Designing an antibody Fv against a Rhodospirillales plasmid stabilization system protein

Target sequence: MRVVLTSAAEADLAAALEWYDGRSPGIAPRFLEEFQALAHRLADGLCQFPRVYGETRRAGFRRFPYGLFFQVKGDKVVVFACFHASRDPARWRSRS

Starting antibody: VH: QVQLVQSGAEVKKPGASVKVSCKAFGYTNTSYLIHWVRQAPGQGLEWVGWISMNSGFTRYAQKFQGRVTMTRDTSISTAYMELSRLRSDDTAVYYCARNDLLSPIYAFQYWGQGTMVTVSS VL: DIQMTQSPSSVSASVGDRVTIACQASQSIGNNVNWYQQRPGKAPQLLIYKASNLYSGVPSRFSGSGSGTDFTLTINSLQPEDFATYYCQQINYYSATFGGGTKLEIK

The two are predicted to dock like this:
Amino acid sequence: MRVVLTSAAEADLAAALEWYDGRSPGIAPRFLEEFQALAHRLADGLCQFPRVYGETRRAGFRRFPYGLFFQVKGDKVVVFACFHASRDPARWRSRS
Amino acid sequence: QVQLVQSGAEVKKPGASVKVSCKAFGYTNTSYLIHWVRQAPGQGLEWVGWISMNSGFTRYAQKFQGRVTMTRDTSISTAYMELSRLRSDDTAVYYCARNDLLSPIYAFQYWGQGTMVTVSS
Amino acid sequence: DIQMTQSPSSVSASVGDRVTIACQASQSIGNNVNWYQQRPGKAPQLLIYKASNLYSGVPSRFSGSGSGTDFTLTINSLQPEDFATYYCQQINYYSATFGGGTKLEIK
Repeated sequence: MRVVLTSAAEADLAAALEWYDGRSPGIAPRFLEEFQALAHRLADGLCQFPRVYGETRRAGFRRFPYGLFFQVKGDKVVVFACFHASRDPARWRSRS
Repeated sequence: QVQLVQSGAEVKKPGASVKVSCKAFGYTNTSYLIHWVRQAPGQGLEWVGWISMNSGFTRYAQKFQGRVTMTRDTSISTAYMELSRLRSDDTAVYYCARNDLLSPIYAFQYWGQGTMVTVSS
Repeated sequence: DIQMTQSPSSVSASVGDRVTIACQASQSIGNNVNWYQQRPGKAPQLLIYKASNLYSGVPSRFSGSGSGTDFTLTINSLQPEDFATYYCQQINYYSATFGGGTKLEIK
């Protein structure tokens, strides 16, 4: 399957990377690497990810307190949010 | 097979602006960035900035802040770089290059052929 | 901004020689270093990504190593087509920075 980021999801990624880049050298590259690894697993369709609201599913990062929020639409996986675990769920629900 | 094709050579006077285009061909599936890199005659590579084709977000090298504007037209898969208030030391070959945001190969895999911009009085 | 210092600026070598090119980052960048080859009048071409991974179609005589601040590109058994200019590059989401280049010339 193809993985597609919405503009809002890309903005979430940019904000997370900016936050980590401001902490210490090398953290933001590891975040991006894990983001890419998750996107690859979504494209494979081999991993099952739980539904968290309607047809929205969540894939958790391994070493960061973040998750990707996505829906499968036809042959596409549409990632519409990349949120910190403590962030209000209403913020991604309004995007789906 | 991704291909990037750039607009033709430009000759400009100091103080003018130039707008170079970069059209992407081939299978395009995900969010990707178009970077702009210039090379003055006999010199090395200098990064100018990038634009996200998906979001339109931009990032410019500090040296070019205030003089460069990057735009895109997603309907024709084309990125643009406009450099204003040209000086003779802006004479260079300007390359576009693509890096795919979701690819594990986080590098400039695809390059345009380059556009010579000559600034002379 | 991260600066990349590349050395030497030029190397004179013969076919069959082994050449090593160094690149130093101004701060730790993990393994986020790429290497490019540029032949005269051509756009650069990717050789190595993430410090040590050989890009598809690149001959195995090319290798990269390093992490943190110090990186090397090694060319074993130089061939005639390897005489070109080589650039290291750091890349992150915000920016990319190239080293000054190393011109590899026939002795």

The site is mostly helical, with nonpolar Leu13, Leu17, Pro29, Leu32 and Phe35 among acidic Glu10, Glu18, Asp21 and Glu33. Antibody residues are labelled heavy-chain or light-chain, and all others are the target's. Numbering is sequential along each chain, not by an antibody scheme.

Structures and outcomes alike come from comparing computer predictions, not from measurement. Each step alters the parent, the best design so far.

1. What happens on changing heavy-chain tyrosine 106 to glutamine and light-chain asparagine 32 to tyrosine? The old tyrosine rests on Leu32, and the asparagine grazes Pro29.

Result: Predicted binding is stronger, and this becomes the parent. Heavy-chain Gln106 still meets Leu32 and hydrogen-bonds to the Pro29 backbone. Light-chain Tyr32 covers Pro29, Arg30 and Glu33, hydrogen-bonding to the last. Both combine packing with a polar bond, so either could be responsible.

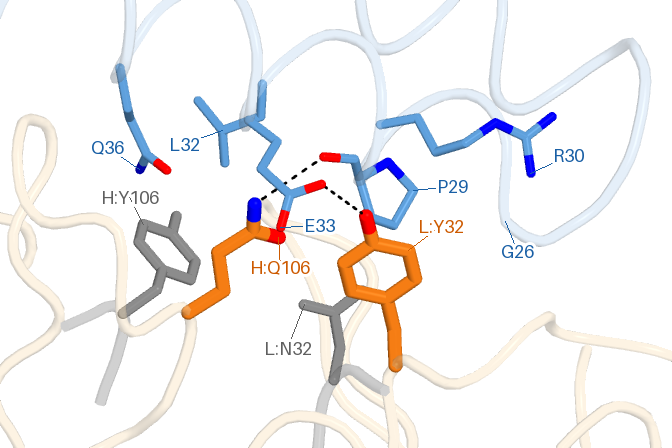
Heavy-chain tyrosine 106 to glutamine and light-chain asparagine 32 to tyrosine, old side chains gray and new orange, with target Pro29, Leu32 and Glu33 blue. Throughout, dashed lines are the polar contacts of just the one model drawn; a bond that most other predictions lack is treated as absent in the text.

2. What follows from changing light-chain tyrosine 32 to asparagine and light-chain tyrosine 94 to serine? The first holds Pro29, Arg30 and Glu33, the second Ala14 and Leu17.

Result: The pair is predicted to weaken binding, so the parent stays. Light-chain Asn32 keeps only Pro29, and light-chain Ser94 just brushes Asp21. Lost aromatic packing at one or both positions is the likely cost.

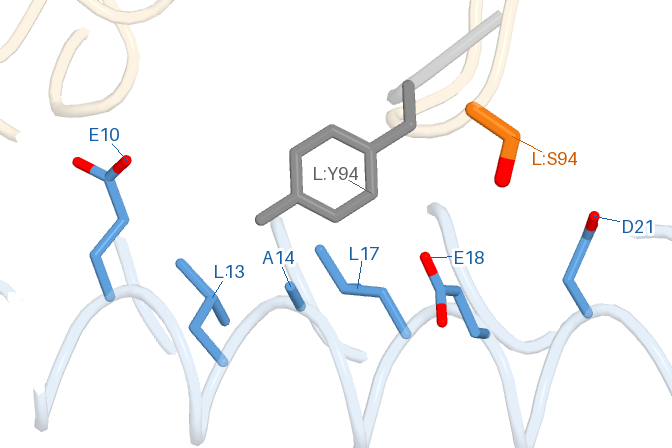
Light-chain tyrosine 94 to serine, beside Ala14, Leu17 and Asp21.

3. How does the design respond to changing heavy-chain methionine 53 and light-chain asparagine 92 to alanine? The methionine has no lasting contact, while the asparagine hydrogen-bonds to Asp21.

Result: The changes are predicted to strengthen binding and are kept. Light-chain Ala92 sits against Pro25 and bonds backbone to backbone with Gly26, while heavy-chain Ala53 hardly reaches Glu10. A smaller side chain may let the light chain approach the target's loop.

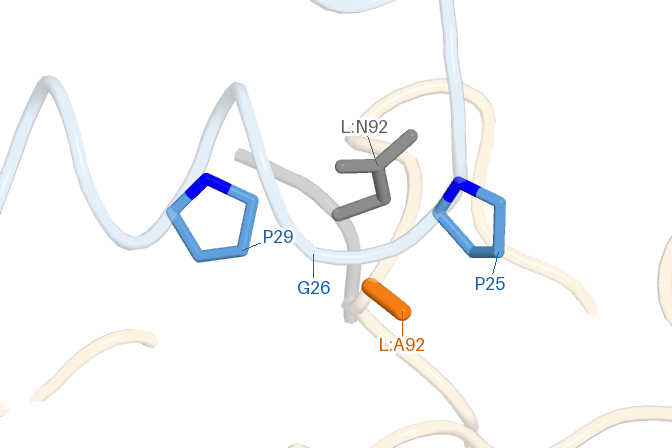
Light-chain asparagine 92 to alanine near Pro25 and Gly26, with the old binder overlaid on the new pose.

4. What about heavy-chain asparagine 54 to leucine with heavy-chain phenylalanine 57 to asparagine? The old asparagine hydrogen-bonds with Leu5, Ser7 and Glu10, and the ring lies across Ala14, Ala15 and Glu18.

Result: Predicted binding is weaker, and both are dropped. Heavy-chain Leu54 touches Ala11 without the former bonds, and heavy-chain Asn57 hydrogen-bonds to Glu18. These contacts probably fail to replace the lost bonds and ring packing.

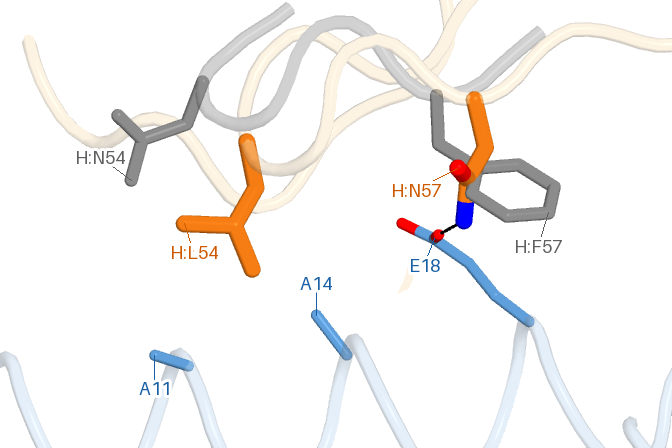
Heavy-chain asparagine 54 to leucine and phenylalanine 57 to asparagine near Ala11, Ala14 and Glu18, with the old binder overlaid on the new pose.

5. What comes of heavy-chain leucine 101 to tyrosine, plus light-chain glutamine 27 to threonine, serine 28 to methionine and serine 95 to tyrosine? The leucine contacts Leu13, Leu32 and Gln36, the next two skim Pro25, and the last hydrogen-bonds to Asp21.

Result: The set is predicted to weaken binding and is discarded. Heavy-chain Tyr101 leaves the leucines to bond with Glu10, light-chain Tyr95 loses Asp21, and the Pro25 contacts stay faint. Either loss could explain the decline.

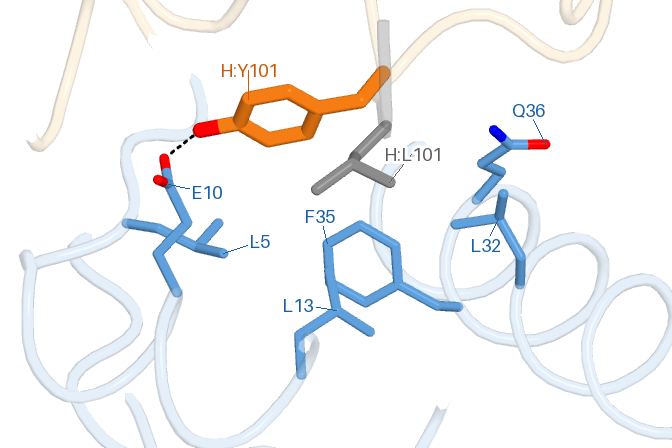
Heavy-chain leucine 101 to tyrosine, among Glu10, Leu13 and Leu32.

6. What is the effect of heavy-chain serine 103 to lysine and light-chain tyrosine 32 to serine? The old serine's backbone bonds to Gln36, and the tyrosine spans Gly26, Pro29, Arg30 and Glu33.

Result: Predicted binding is much weaker, and the parent stands. The antibody shifts on the target. Heavy-chain Lys103 keeps the backbone bond, but light-chain Ser32 scarcely reaches Pro29, making the missing tyrosine the likelier cause.

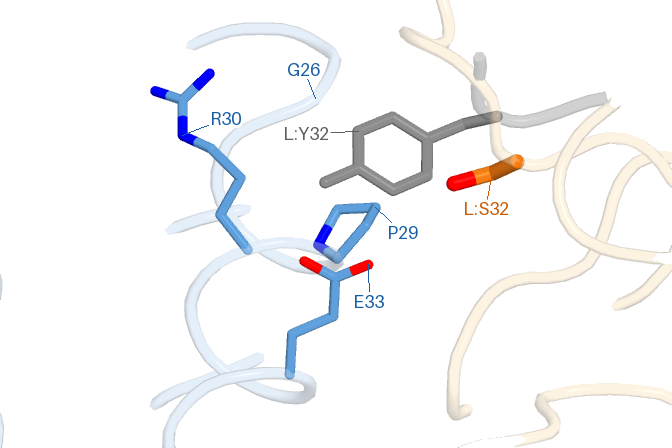
Light-chain tyrosine 32 to serine, facing Pro29, Arg30 and Glu33.

7. How do heavy-chain glutamine 106 to tyrosine and light-chain tyrosine 94 to phenylalanine fare? The glutamine bonds to the Pro29 backbone, and the old tyrosine contacts Leu17, Asp21, Pro29 and Leu32.

Result: They are predicted to weaken binding and are not kept. Heavy-chain Tyr106 leans on Pro29 and Leu32 without that bond, and light-chain Phe94 retains Leu17 and Asp21. The lost amide bond is a plausible cause, though it is not isolated.

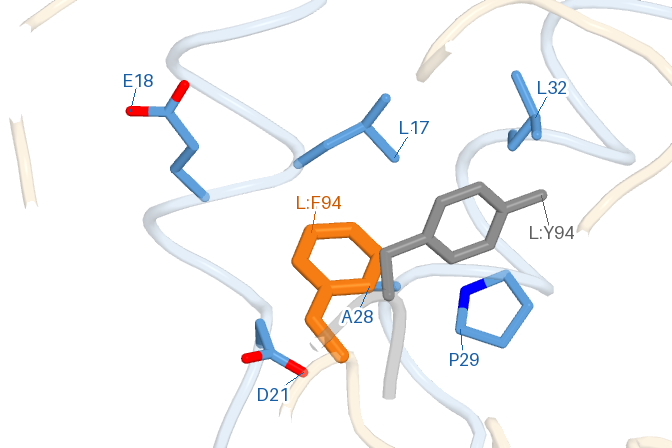
Light-chain tyrosine 94 to phenylalanine, with Leu17, Asp21 and Pro29.

8. What happens with light-chain serine 28 to tryptophan and light-chain lysine 50 to tyrosine? The serine grazes Pro25, and the lysine forms a salt bridge with Glu33.

Result: Predicted binding is far weaker, so both are rejected. Light-chain Trp28 gains packing against Pro25 and Gly26, but light-chain Tyr50 hardly meets Glu33. Losing the charge pair probably outweighs the added surface.

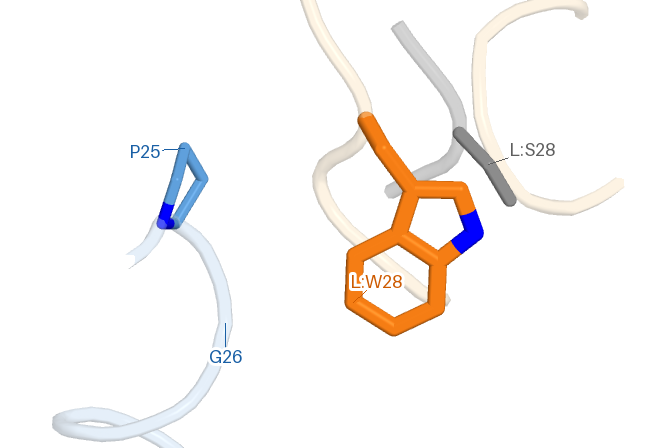
Light-chain serine 28 to tryptophan, beside Pro25 and Gly26.

9. What of heavy-chain serine 103 to histidine and light-chain serine 28 to phenylalanine? The first bonds through its backbone to Gln36, and the second skims Pro25.

Result: The pair is predicted to weaken binding and is set aside. Local contacts are unchanged and offer no explanation. Elsewhere, heavy-chain Trp50 leaves Ala14 and Leu17, as it does after several unrelated changes.

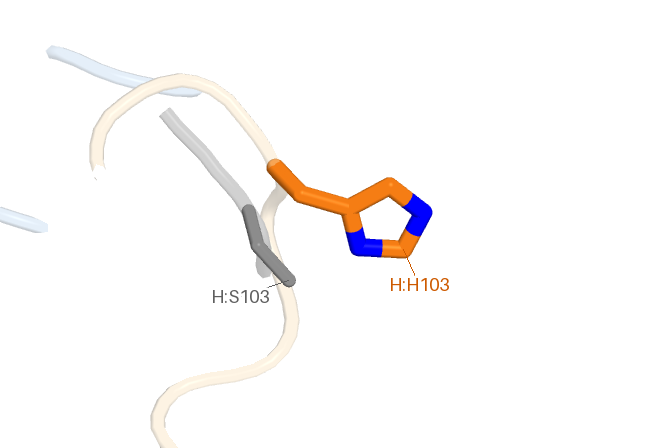
Heavy-chain serine 103 to histidine, with no target residue near enough to draw.

10. What follows from heavy-chain serine 31 to alanine and heavy-chain serine 55 to arginine? The first brushes Leu5 and Glu10, and the second rests on Glu10 and Ala11.

Result: Predicted binding is weaker, leaving the parent in place. Heavy-chain Ala31 meets Glu10, while heavy-chain Arg55 keeps only Ala11 and lies near the target's Arg95. Repulsion between these positive charges may contribute.

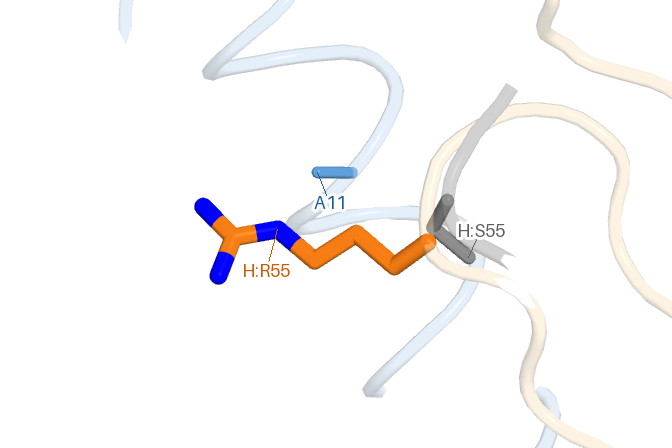
Heavy-chain serine 55 to arginine near Ala11, with the old binder overlaid on the new pose.

11. What comes of heavy-chain serine 52 to alanine, asparagine 54 to leucine and asparagine 99 to glutamine, with light-chain tyrosine 93 to serine? The first grazes Glu10 and Ala14, the second bonds with Leu5, Ser7 and Glu10, and the third has no stable contact. The tyrosine touches Asp21 and Arg23 through Pro25.

Result: Together they are predicted to strengthen binding, giving a new parent. Heavy-chain Ala52 meets Glu10, heavy-chain Leu54 lies against Thr6 and Ser7, and heavy-chain Gln99 skims Leu32. Light-chain Ser93 hydrogen-bonds to Asp21, and heavy-chain Ser55 gains bonds to Glu10. The same leucine was part of the decline in step 4, so its effect may depend on its neighbours, or the accompanying changes may decide both outcomes.

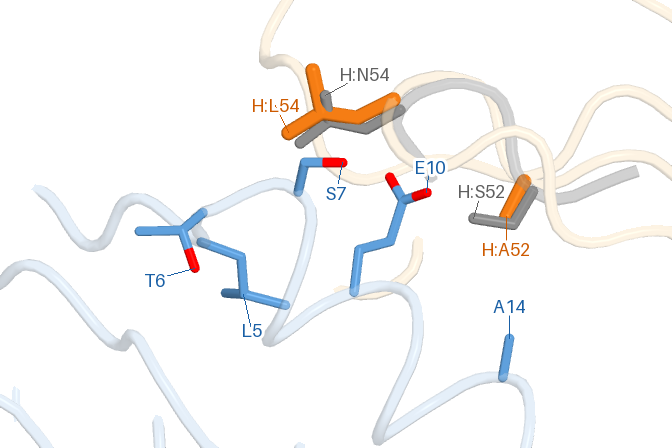
Heavy-chain asparagine 54 to leucine and serine 52 to alanine, near Thr6, Ser7 and Glu10.

12. How do heavy-chain tyrosine 27 to phenylalanine, serine 31 to asparagine and tyrosine 32 to asparagine fare with light-chain tyrosine 94 to phenylalanine? The heavy-chain residues lightly touch Arg2, Leu5 or Glu10. The light-chain tyrosine meets Pro29, and its backbone bonds to Asp21.

Result: Predicted binding is about the same, and the parent stays. Heavy-chain Asn31 bonds with Leu5 and Glu10, and light-chain Phe94 adds Leu17, Ala28 and Leu32. Heavy-chain packing lost at Thr6 and Leu32 may offset these gains.

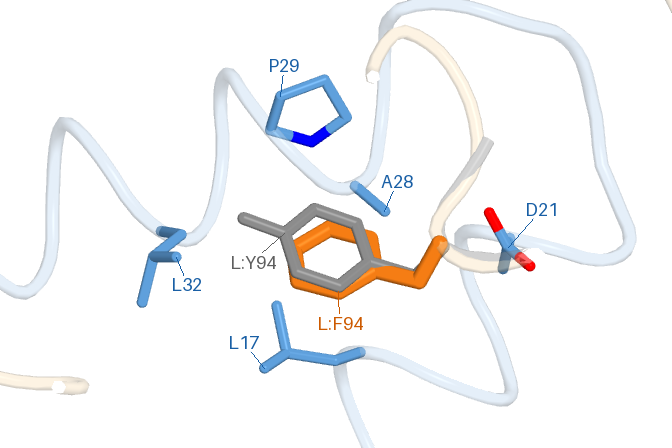
Light-chain tyrosine 94 to phenylalanine, among Leu17, Ala28, Pro29 and Leu32.

13. What about heavy-chain leucine 54 to threonine and heavy-chain leucine 101 to aspartate? The first side chain lies on Thr6 and Ser7, the second on Leu13 and Leu32.

Result: The changes are predicted to weaken binding greatly and are dropped. Heavy-chain Thr54 loses Thr6 but adds a bond to Glu10. Heavy-chain Asp101 loses Leu32 and sits near Glu10. An acid in a nonpolar patch, beside another acid, is the likelier problem.

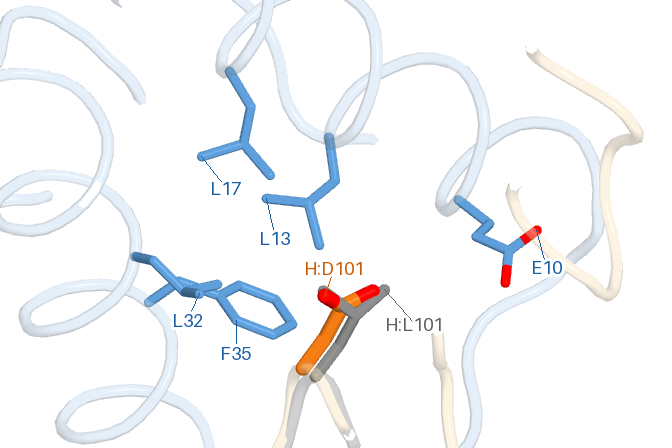
Heavy-chain leucine 101 to aspartate, with Glu10, Leu13 and Leu32.

14. What happens with heavy-chain tyrosine 32 to asparagine, serine 55 to leucine, arginine 59 to asparagine and glutamine 106 to leucine? In order, the old residues graze Glu10, hydrogen-bond to Glu10, form a salt bridge with Asp21 and bond to the Pro29 backbone.

Result: Predicted binding is much weaker, and none is kept. The antibody moves, and those polar links vanish. Heavy-chain Leu55 only brushes Ala15 and Glu18, heavy-chain Leu106 rests on Pro29, and neither asparagine holds a contact. The combined loss probably unseats the interface.

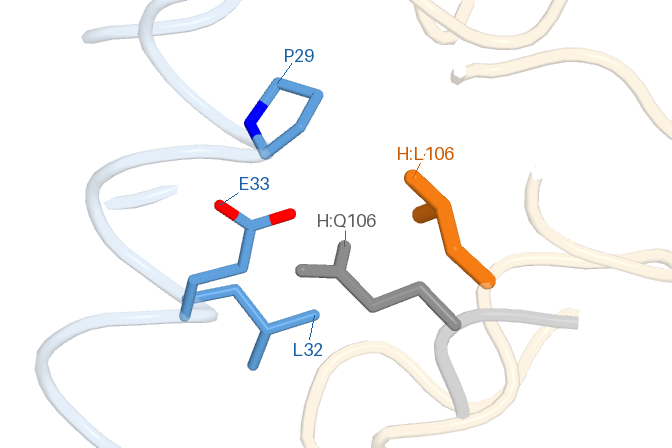
Heavy-chain glutamine 106 to leucine, beside Pro29, Leu32 and Glu33.

15. What is the effect of heavy-chain alanine 53 to methionine and light-chain serine 95 to proline? The old residues just reach Glu10 and Asp21, respectively.

Result: Predicted binding is essentially unchanged, and the parent remains. Heavy-chain Met53 still only grazes Glu10, and light-chain Pro95 has no lasting contact. This suggests that light-chain Ala92 mattered more in step 3.

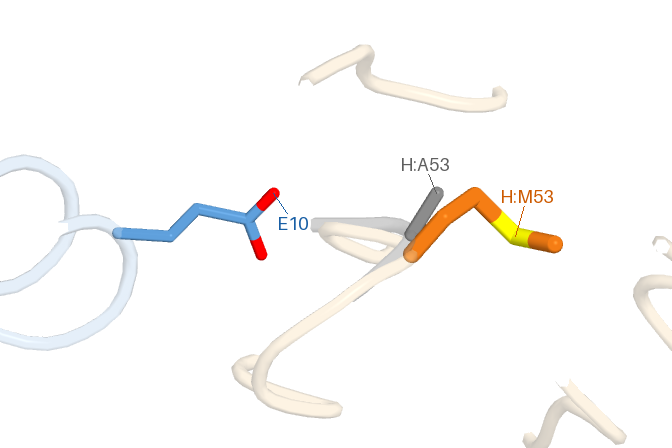
Heavy-chain alanine 53 to methionine, near Glu10.

16. What follows from heavy-chain leucine 33 to phenylalanine, phenylalanine 57 to valine and proline 104 to serine, with light-chain tyrosine 94 to serine? The leucine has no stable contact, the old phenylalanine covers Ala14, Ala15 and Glu18, the proline skims Gln36, and the tyrosine meets Asp21 and Pro29.

Result: Predicted binding holds about level, so the parent is retained. Heavy-chain Phe33 reaches Ala14 and Leu17, perhaps compensating for the smaller heavy-chain Val57 on Ala11 and Ala14. Heavy-chain Ser104 stays marginal, and light-chain Ser94 trades Pro29 for a side-chain bond to Asp21.

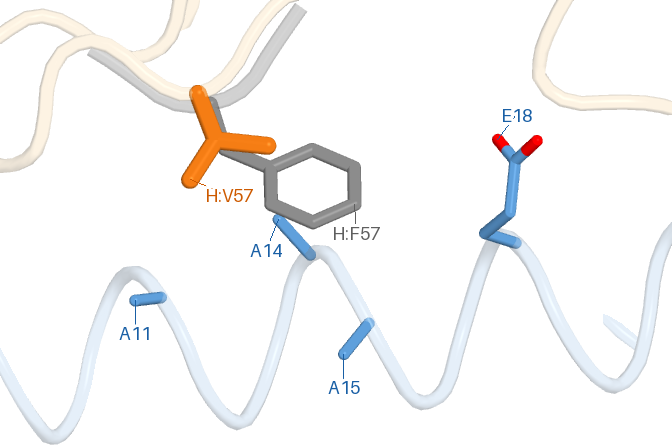
Heavy-chain phenylalanine 57 to valine, with Ala11, Ala14, Ala15 and Glu18.

17. How does the design respond to changing heavy-chain arginine 59 and light-chain tyrosine 94 to leucine? The arginine pairs with Asp21, and the tyrosine contacts Asp21 and Pro29.

Result: Little difference in binding is predicted, and the parent stays. Heavy-chain Leu59 rests on Glu18, and light-chain Leu94 meets Leu17 and Ala28 while keeping its backbone bond to Asp21. Either the salt bridge is dispensable or new packing makes up for it.

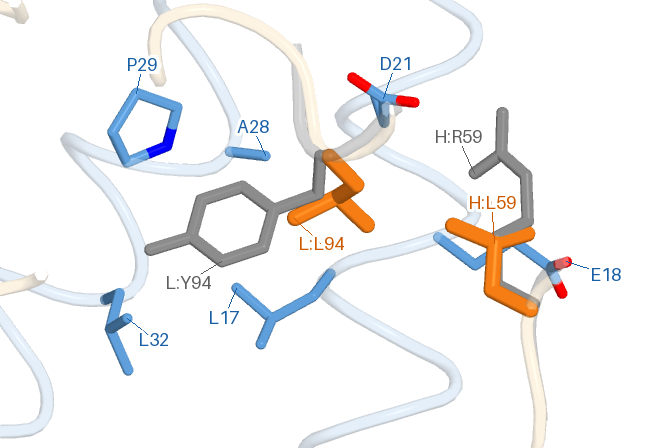
Light-chain tyrosine 94 and heavy-chain arginine 59 to leucine, near Leu17, Glu18 and Asp21.

The best design carries the changes from steps 1, 3 and 11, and its predicted binding is far stronger than the starting antibody's, with a confidently modelled interface.

Final antibody: VH: QVQLVQSGAEVKKPGASVKVSCKAFGYTNTSYLIHWVRQAPGQGLEWVGWIAALSGFTRYAQKFQGRVTMTRDTSISTAYMELSRLRSDDTAVYYCARQDLLSPIQAFQYWGQGTMVTVSS VL: DIQMTQSPSSVSASVGDRVTIACQASQSIGNYVNWYQQRPGKAPQLLIYKASNLYSGVPSRFSGSGSGTDFTLTINSLQPEDFATYYCQQIASYSATFGGGTKLEIK

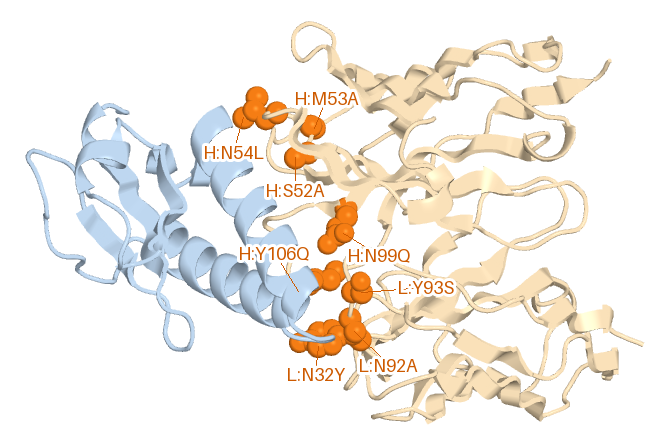
The whole final complex, target pale blue and antibody pale orange, with side chains that differ from the start as orange spheres.

Because changes always come in groups, preferences at single positions are inferences. Around Pro29 and Glu33, the predictions favor an aromatic hydrogen-bond donor (light-chain Tyr32), a positive charge (light-chain Lys50) and an amide that reaches the target's backbone (heavy-chain Gln106). Nonpolar heavy-chain Leu101 suits Leu13 and Leu32, while the untested heavy-chain Leu102 covers Phe35. Small residues appear suited to close approaches: light-chain Ala92 at Pro25 and Gly26, light-chain Ser93 at Asp21, and heavy-chain Ala52 and Ser55 at Glu10. Heavy-chain position 57 seems to want nonpolar contact with Ala14, whereas heavy-chain 53 and light-chain 94 accept varied side chains.

The predictions disfavor designs that shrink light-chain Tyr32, remove the charge of light-chain Lys50 or lose the amide of heavy-chain Gln106. They also argue against aspartate or tyrosine at heavy-chain 101, bulky residues at heavy-chain 55, and relying on a larger light-chain residue 28 for extra contact.